A lone tyrosine stood out among the phenylalanines, serines and arginines of the site on the target, a blue (type 1) copper domain protein from Conexibacter. The binder was a nanobody whose CDR3 paired with the strand bearing that tyrosine. All structures and effects came from computation, not experiment.

Target: MRRRVTCLALLSTGAAALLPAVTGAAGSSGSPAAHAAATRTVVLRDIAFNPSRVTIHRGDRVTWQWRDGRTRHNVTSRSFRSASTRSSGSYSVTFGRPGTFAYHCTLHPGMTGSVVVRR

Starting nanobody: EVQLQASGGGLVQAGGSLRLSCAASGSSFRVKDWAWYRQSPGKERELVAKSTSRGTSYADSVKGRFTISNDAAKNTVDLQMNSLKPEDTAVYYCNADVEYYRDGFSIRDTVWGQGTQVTVSS

Numbering ran sequentially along each chain, not by an antibody scheme. Each nanobody mutant was built on and compared with the baseline, the best design so far.

## Mutant 1

Glutamate replaced both Phe105, which lay against target Ser79, Val93, Phe95, Arg97 and Phe101, and Ile107, which touched target Tyr91 and Val93. Modeling suggested that the pair greatly loosened binding. No reliable pose emerged, probably because charged groups suited this largely nonpolar surface poorly.

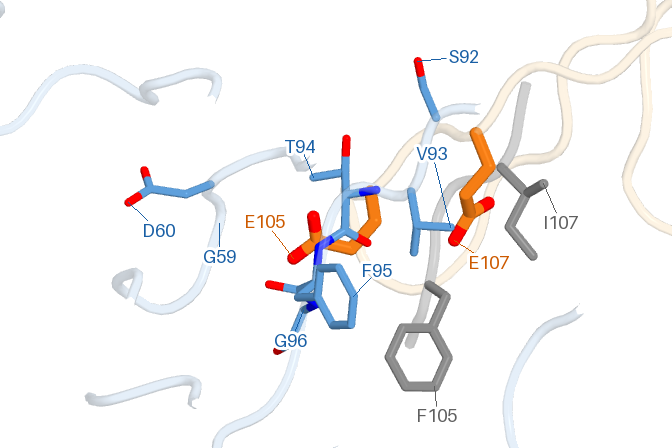
Glutamates in place of Phe105 and Ile107, overlaid on the earlier pose near target Val93 and Phe95, with old side chains gray, new ones orange and target residues blue. These views use one predicted model apiece and draw its polar contacts as dashes; the text follows the consensus of the predictions, so the two can differ.

## Mutant 2

Arginine replaced Ser28, a CDR1 residue without lasting target contact, and serine replaced Thr110, which grazed target Ala83 and Arg86. The binder was predicted to be stickier and became the baseline. Neither position changed its contacts, leaving the gain unexplained, though binder Arg102 no longer sat near the like charge of target Arg81.

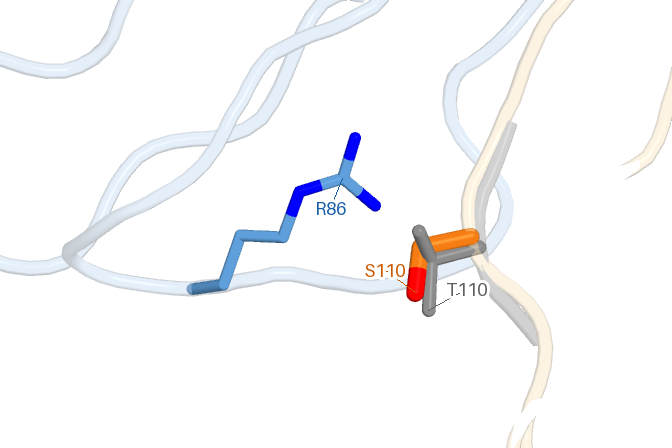
Serine in place of Thr110, beside target Arg86.

## Mutant 3

Glycine replaced Asp103, whose backbone hydrogen-bonded to target Arg97, and asparagine replaced Phe105 on the patch around target Phe95. Predicted recognition was far poorer than the baseline's. The binder could not be placed reliably; lost aromatic packing or a floppier loop may have contributed.

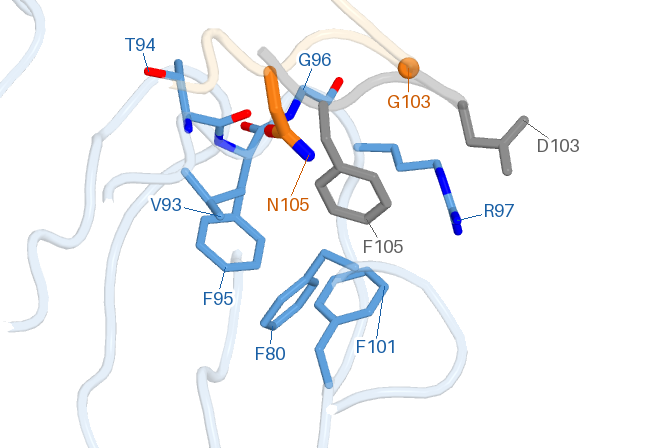
Glycine and asparagine in place of Asp103 and Phe105, overlaid on the earlier pose near target Phe95 and Arg97.

## Mutant 4

Serine went in place of Gly104, which shared a backbone hydrogen bond with target Gly96. Judged against the baseline, it conferred improved predicted binding and was kept. Ser104 retained that bond, packed against target Gly96 and Arg97, and hydrogen-bonded to Arg97, which lost its contacts with binder Asp103 and Phe105. Having a side chain to pack here probably helped.

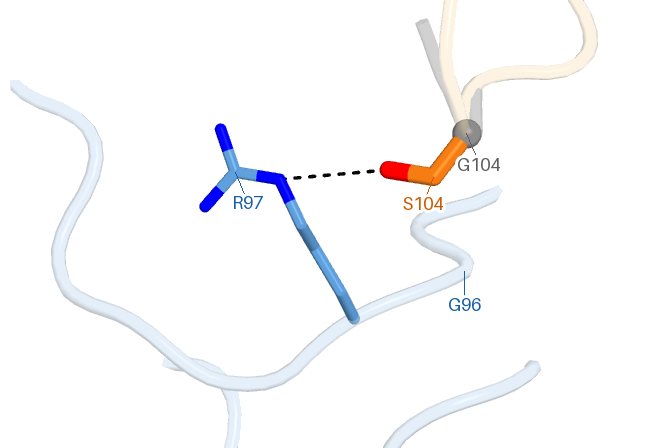
Serine in place of Gly104, with target Gly96 and Arg97.

## Mutant 5

Phenylalanine replaced Arg102, which skimmed target Arg78 through Phe80, and asparagine replaced Ser104, beside target Gly96 and Arg97. The modeled complex suggested much looser binding. The pose shifted, Phe102 met target Arg81, and hydrogen bonds vanished from position 104 to target Arg97 and from binder Asp109 to target Ala83. Neither mutation could be blamed alone.

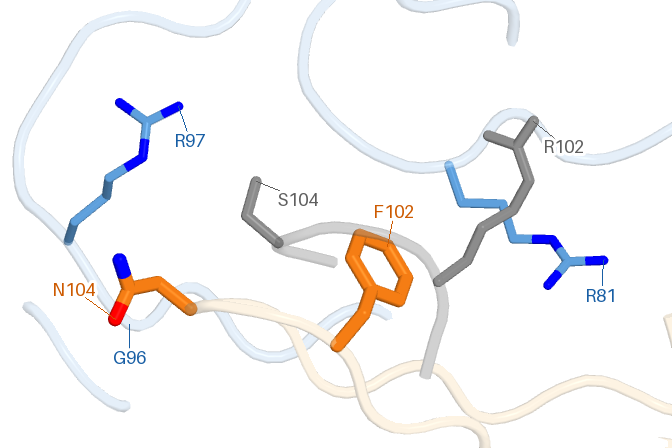
Phenylalanine and asparagine in place of Arg102 and Ser104, near target Arg81 and Arg97, with the old binder overlaid on the new pose.

## Mutant 6

Glutamine replaced Phe105 on the nonpolar patch, and isoleucine replaced Asp109, which formed a salt bridge with target Arg86, bonded to the Ala83 backbone and touched Tyr91. In the model, the binder became far less sticky. No dependable pose remained, plausibly because both substitutes mismatched the polarity of their surroundings.

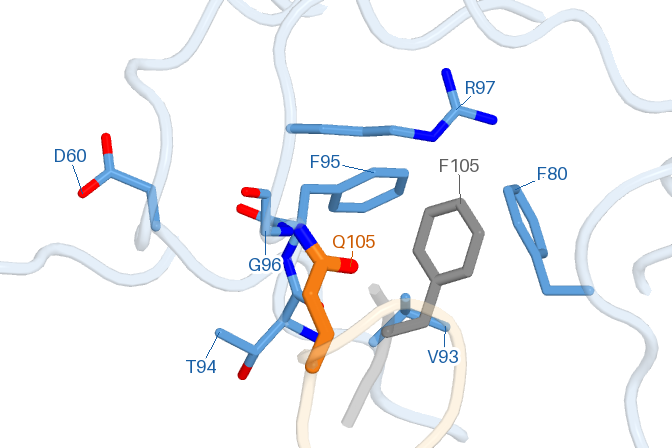
Glutamine in place of Phe105, overlaid on the earlier pose near target Val93 and Phe95.

## Mutant 7

Valine replaced Ile107, on target Tyr91 and Val93, and asparagine replaced Arg108, backbone-paired with target Ser92. Computed recognition was far poorer. Those contacts survived and Val107 also reached target Arg81, but the hydrogen bonds to target Arg97 and Ala83 disappeared. The pair may have subtly reseated the loop.

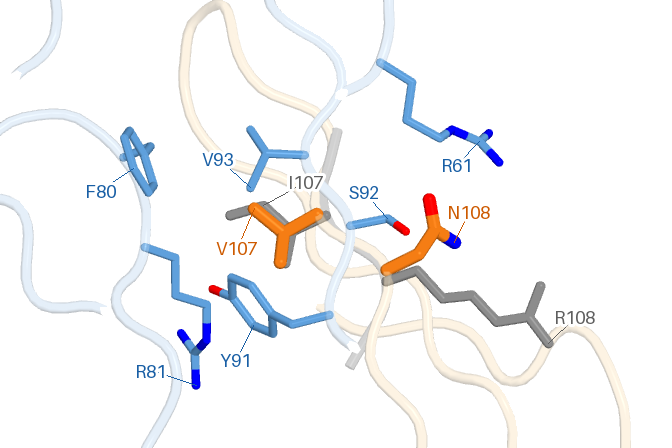
Valine and asparagine in place of Ile107 and Arg108, along target Tyr91, Ser92 and Val93.

## Mutant 8

Aspartate went in place of Ser104, the hydrogen-bond partner of target Arg97. It conferred essentially no change in predicted binding, so serine stayed. Asp104 kept the packing and backbone bond and formed a salt bridge with that arginine as the pose shifted. The cost of shedding water may have offset the attraction.

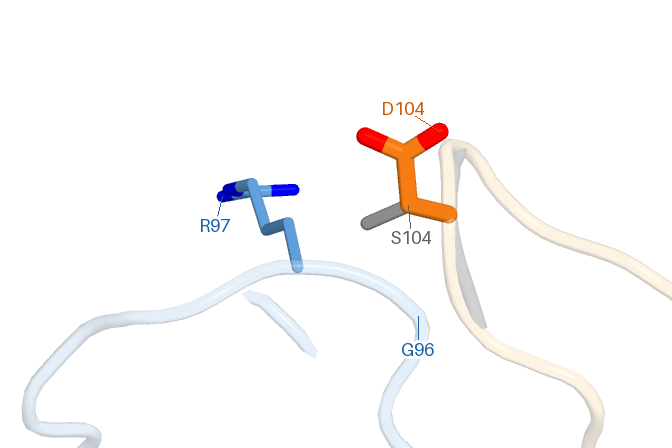
Aspartate in place of Ser104, with target Gly96 and Arg97.

## Mutant 9

Methionine replaced Arg102, lightly touching the target loop around Ser79, and valine replaced Phe105 on the nonpolar patch. Modeling suggested greatly loosened binding. No trustworthy pose resulted. Valine was perhaps too small to stand in for the ring, though its effect was not isolated.

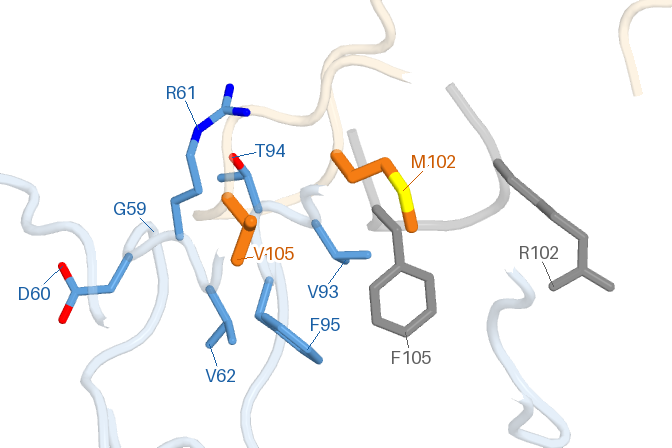
Methionine and valine in place of Arg102 and Phe105, overlaid on the earlier pose near target Val93 and Phe95.

## Mutant 10

Asparagine replaced Asp103, by now without a stable contact, and glycine returned in place of Ser104, beside target Gly96 and Arg97. The binder came out far less sticky in the prediction. Target Arg97 regained contacts with binder positions 103 and 105, but the packing at 104 and the bond to target Ala83 were lost. This fitted a benefit from a side chain at 104, although Asn103 may also have mattered.

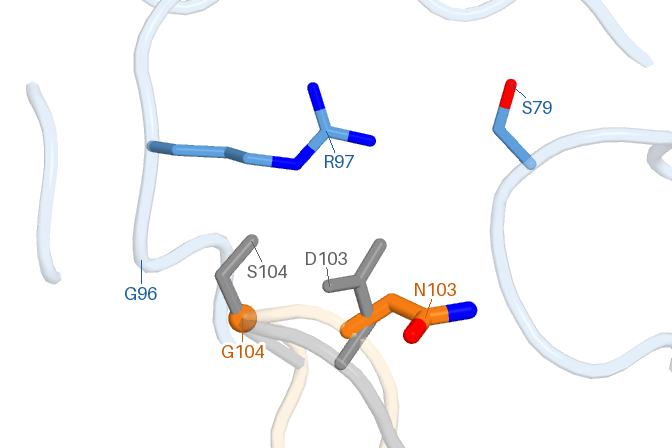
Asparagine and glycine in place of Asp103 and Ser104, near target Gly96 and Arg97.

## Mutant 11

Isoleucine replaced Lys32, a CDR1 residue with no persistent contact, and arginine replaced Ser106, backbone-paired with target Thr94. Predicted recognition improved, and both mutations entered the baseline. Ile32 remained out of contact, while Arg106 kept the pairing and packed against target Thr94 despite the nearby positive charge of target Arg61. That packing may have helped, but neither mutation was tested alone.

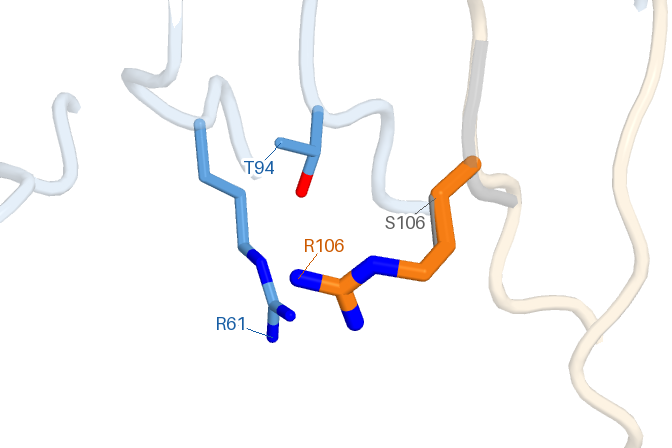
Arginine in place of Ser106, with target Arg61 and Thr94.

## Mutant 12

Tyrosine went in place of Phe105, which rested on target Ser79, Val93, Phe95 and Phe101. It conferred greatly diminished binding in the model. Tyr105 hydrogen-bonded to the target Ser79 backbone and traded target Phe101 for Phe80, while binder Arg102 and Asp109 lost their bonds to the target backbone. Accommodating the hydroxyl apparently cost more than its new bond returned.

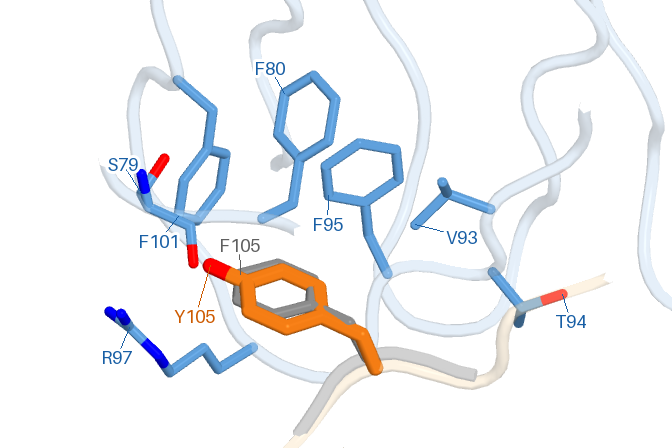
Tyrosine in place of Phe105, among target Ser79, Phe80, Phe95 and Phe101.

## Mutant 13

Tyrosine replaced Arg102, now hydrogen-bonded to the target Ser79 backbone, and glutamate replaced Arg106, lying on target Thr94 near Arg61. The modeled complex suggested looser binding. Tyr102 moved onto target Phe80 and Arg81, Glu106 kept only its backbone bond, and the bond to target Ala83 broke. These losses seemingly outweighed the relieved repulsion and a new salt bridge from binder Asp103 to target Arg97.

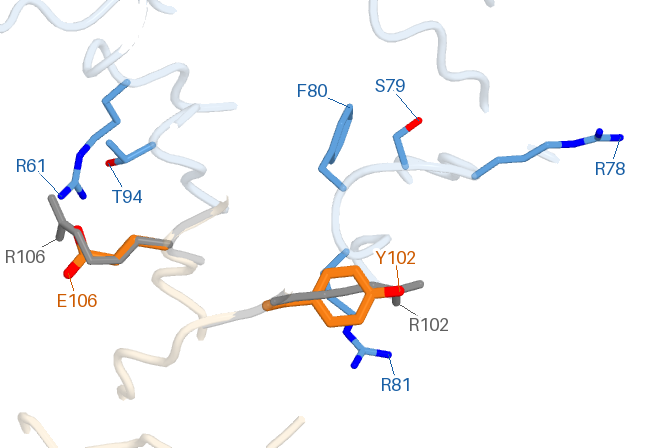
Tyrosine and glutamate in place of Arg102 and Arg106, near target Arg61, Phe80, Arg81 and Thr94.

## Mutant 14

Leucine went in place of Ser104, which still packed against target Gly96 and Arg97 but no longer hydrogen-bonded to the latter. The binder was predicted to be about as sticky as before, and serine stayed. Leu104 made the same contacts, and binder Asp103 gained a salt bridge to target Arg97. Packing thus seemed to matter more here than polarity.

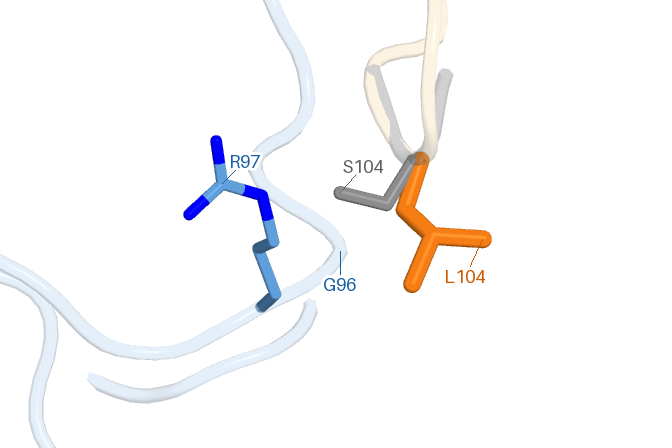
Leucine in place of Ser104, with target Gly96 and Arg97.

## Mutant 15

Isoleucine went in place of Phe105, whose ring spanned the nonpolar patch out to target Phe101. Modeled recognition was far poorer. Ile105 held target Ser79, Val93 and Phe95 but missed Phe101, the pose shifted, and binder Arg102 lost its hydrogen bond. Hydrophobicity without the ring's reach and flat shape appeared insufficient.

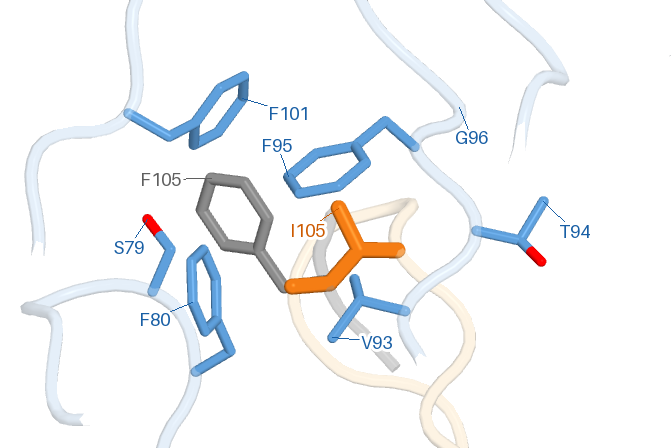
Isoleucine in place of Phe105, among target Val93, Phe95 and Phe101.

## Mutant 16

Proline replaced Ile107, on target Tyr91 and Val93, and alanine replaced Ser110, which brushed target Ala83 and Arg86. Together they conferred sharply diminished predicted binding. Pro107 exchanged target Val93 for Arg81, Ala110 made no lasting contact, and the packing on target Thr94 and the bond to Ala83 disappeared. Proline, a poor fit for strands, may have distorted this one.

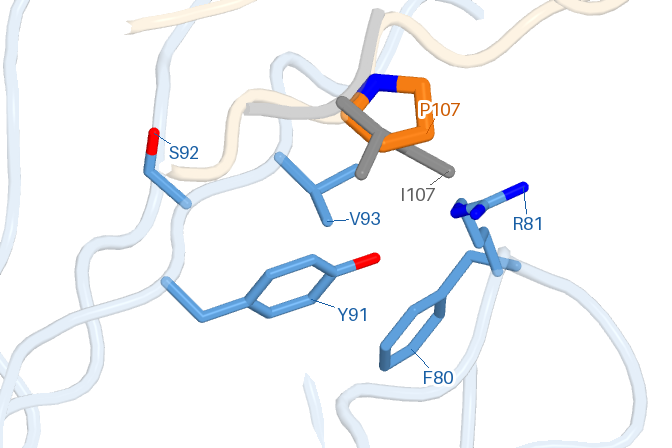
Proline in place of Ile107, near target Arg81, Tyr91 and Val93.

## Mutant 17

Phenylalanine replaced Ile107, against target Tyr91 and Val93, and leucine replaced Asp109, the partner of target Ala83 and Arg86. Modeling suggested far looser binding. No convincing pose was found; crowding at 107, the missing carboxylate at 109, or both could have been responsible.

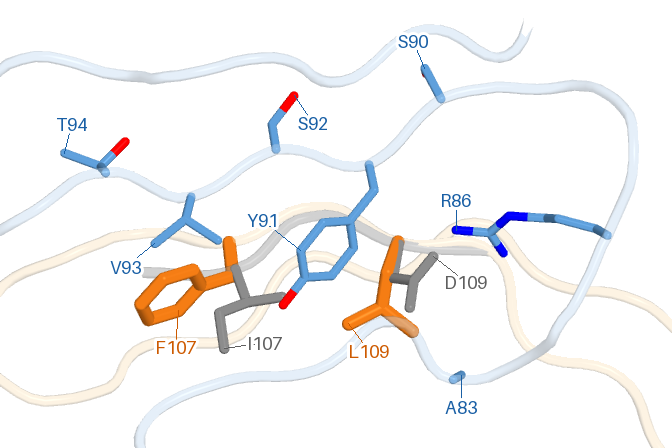
Phenylalanine and leucine in place of Ile107 and Asp109, overlaid on the earlier pose near target Arg86 and Tyr91.

## The final design

Mutant 11 was the best overall, with predicted binding far better than the start's. It carried Arg28, Ile32, Ser104, Arg106 and Ser110. Its confidently modeled interface also included a salt bridge from framework Glu1 to target Arg81.

Final nanobody: EVQLQASGGGLVQAGGSLRLSCAASGSRFRVIDWAWYRQSPGKERELVAKSTSRGTSYADSVKGRFTISNDAAKNTVDLQMNSLKPEDTAVYYCNADVEYYRDSFRIRDSVWGQGTQVTVSS

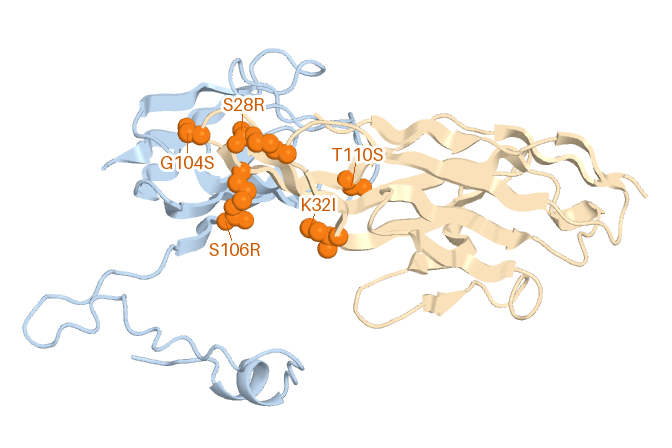
The final complex, with the target pale blue, the binder pale orange and the mutated side chains as orange spheres.

## What the target wanted

The predictions favored a CDR3 strand whose backbone at 104, 106 and 108 paired with target Gly96, Thr94 and Ser92. Phenylalanine at binder position 105 was the clearest preference, since even tyrosine or isoleucine alone fared far worse. Position 104 favored having a side chain, with serine, aspartate and leucine about equal.

Paired mutations gave less direct support for isoleucine at 107 against target Tyr91 and Val93, aspartate at 109 facing target Arg86 and Ala83, and arginines at 102 and 106 by target Ser79 and Thr94.

The predictions disfavored polar or charged groups on the nonpolar patch, proline within the strand, and changes that broke the hydrogen bond to target Ala83. Although the site was rich in arginine, an added salt bridge to target Arg97 brought no net predicted gain.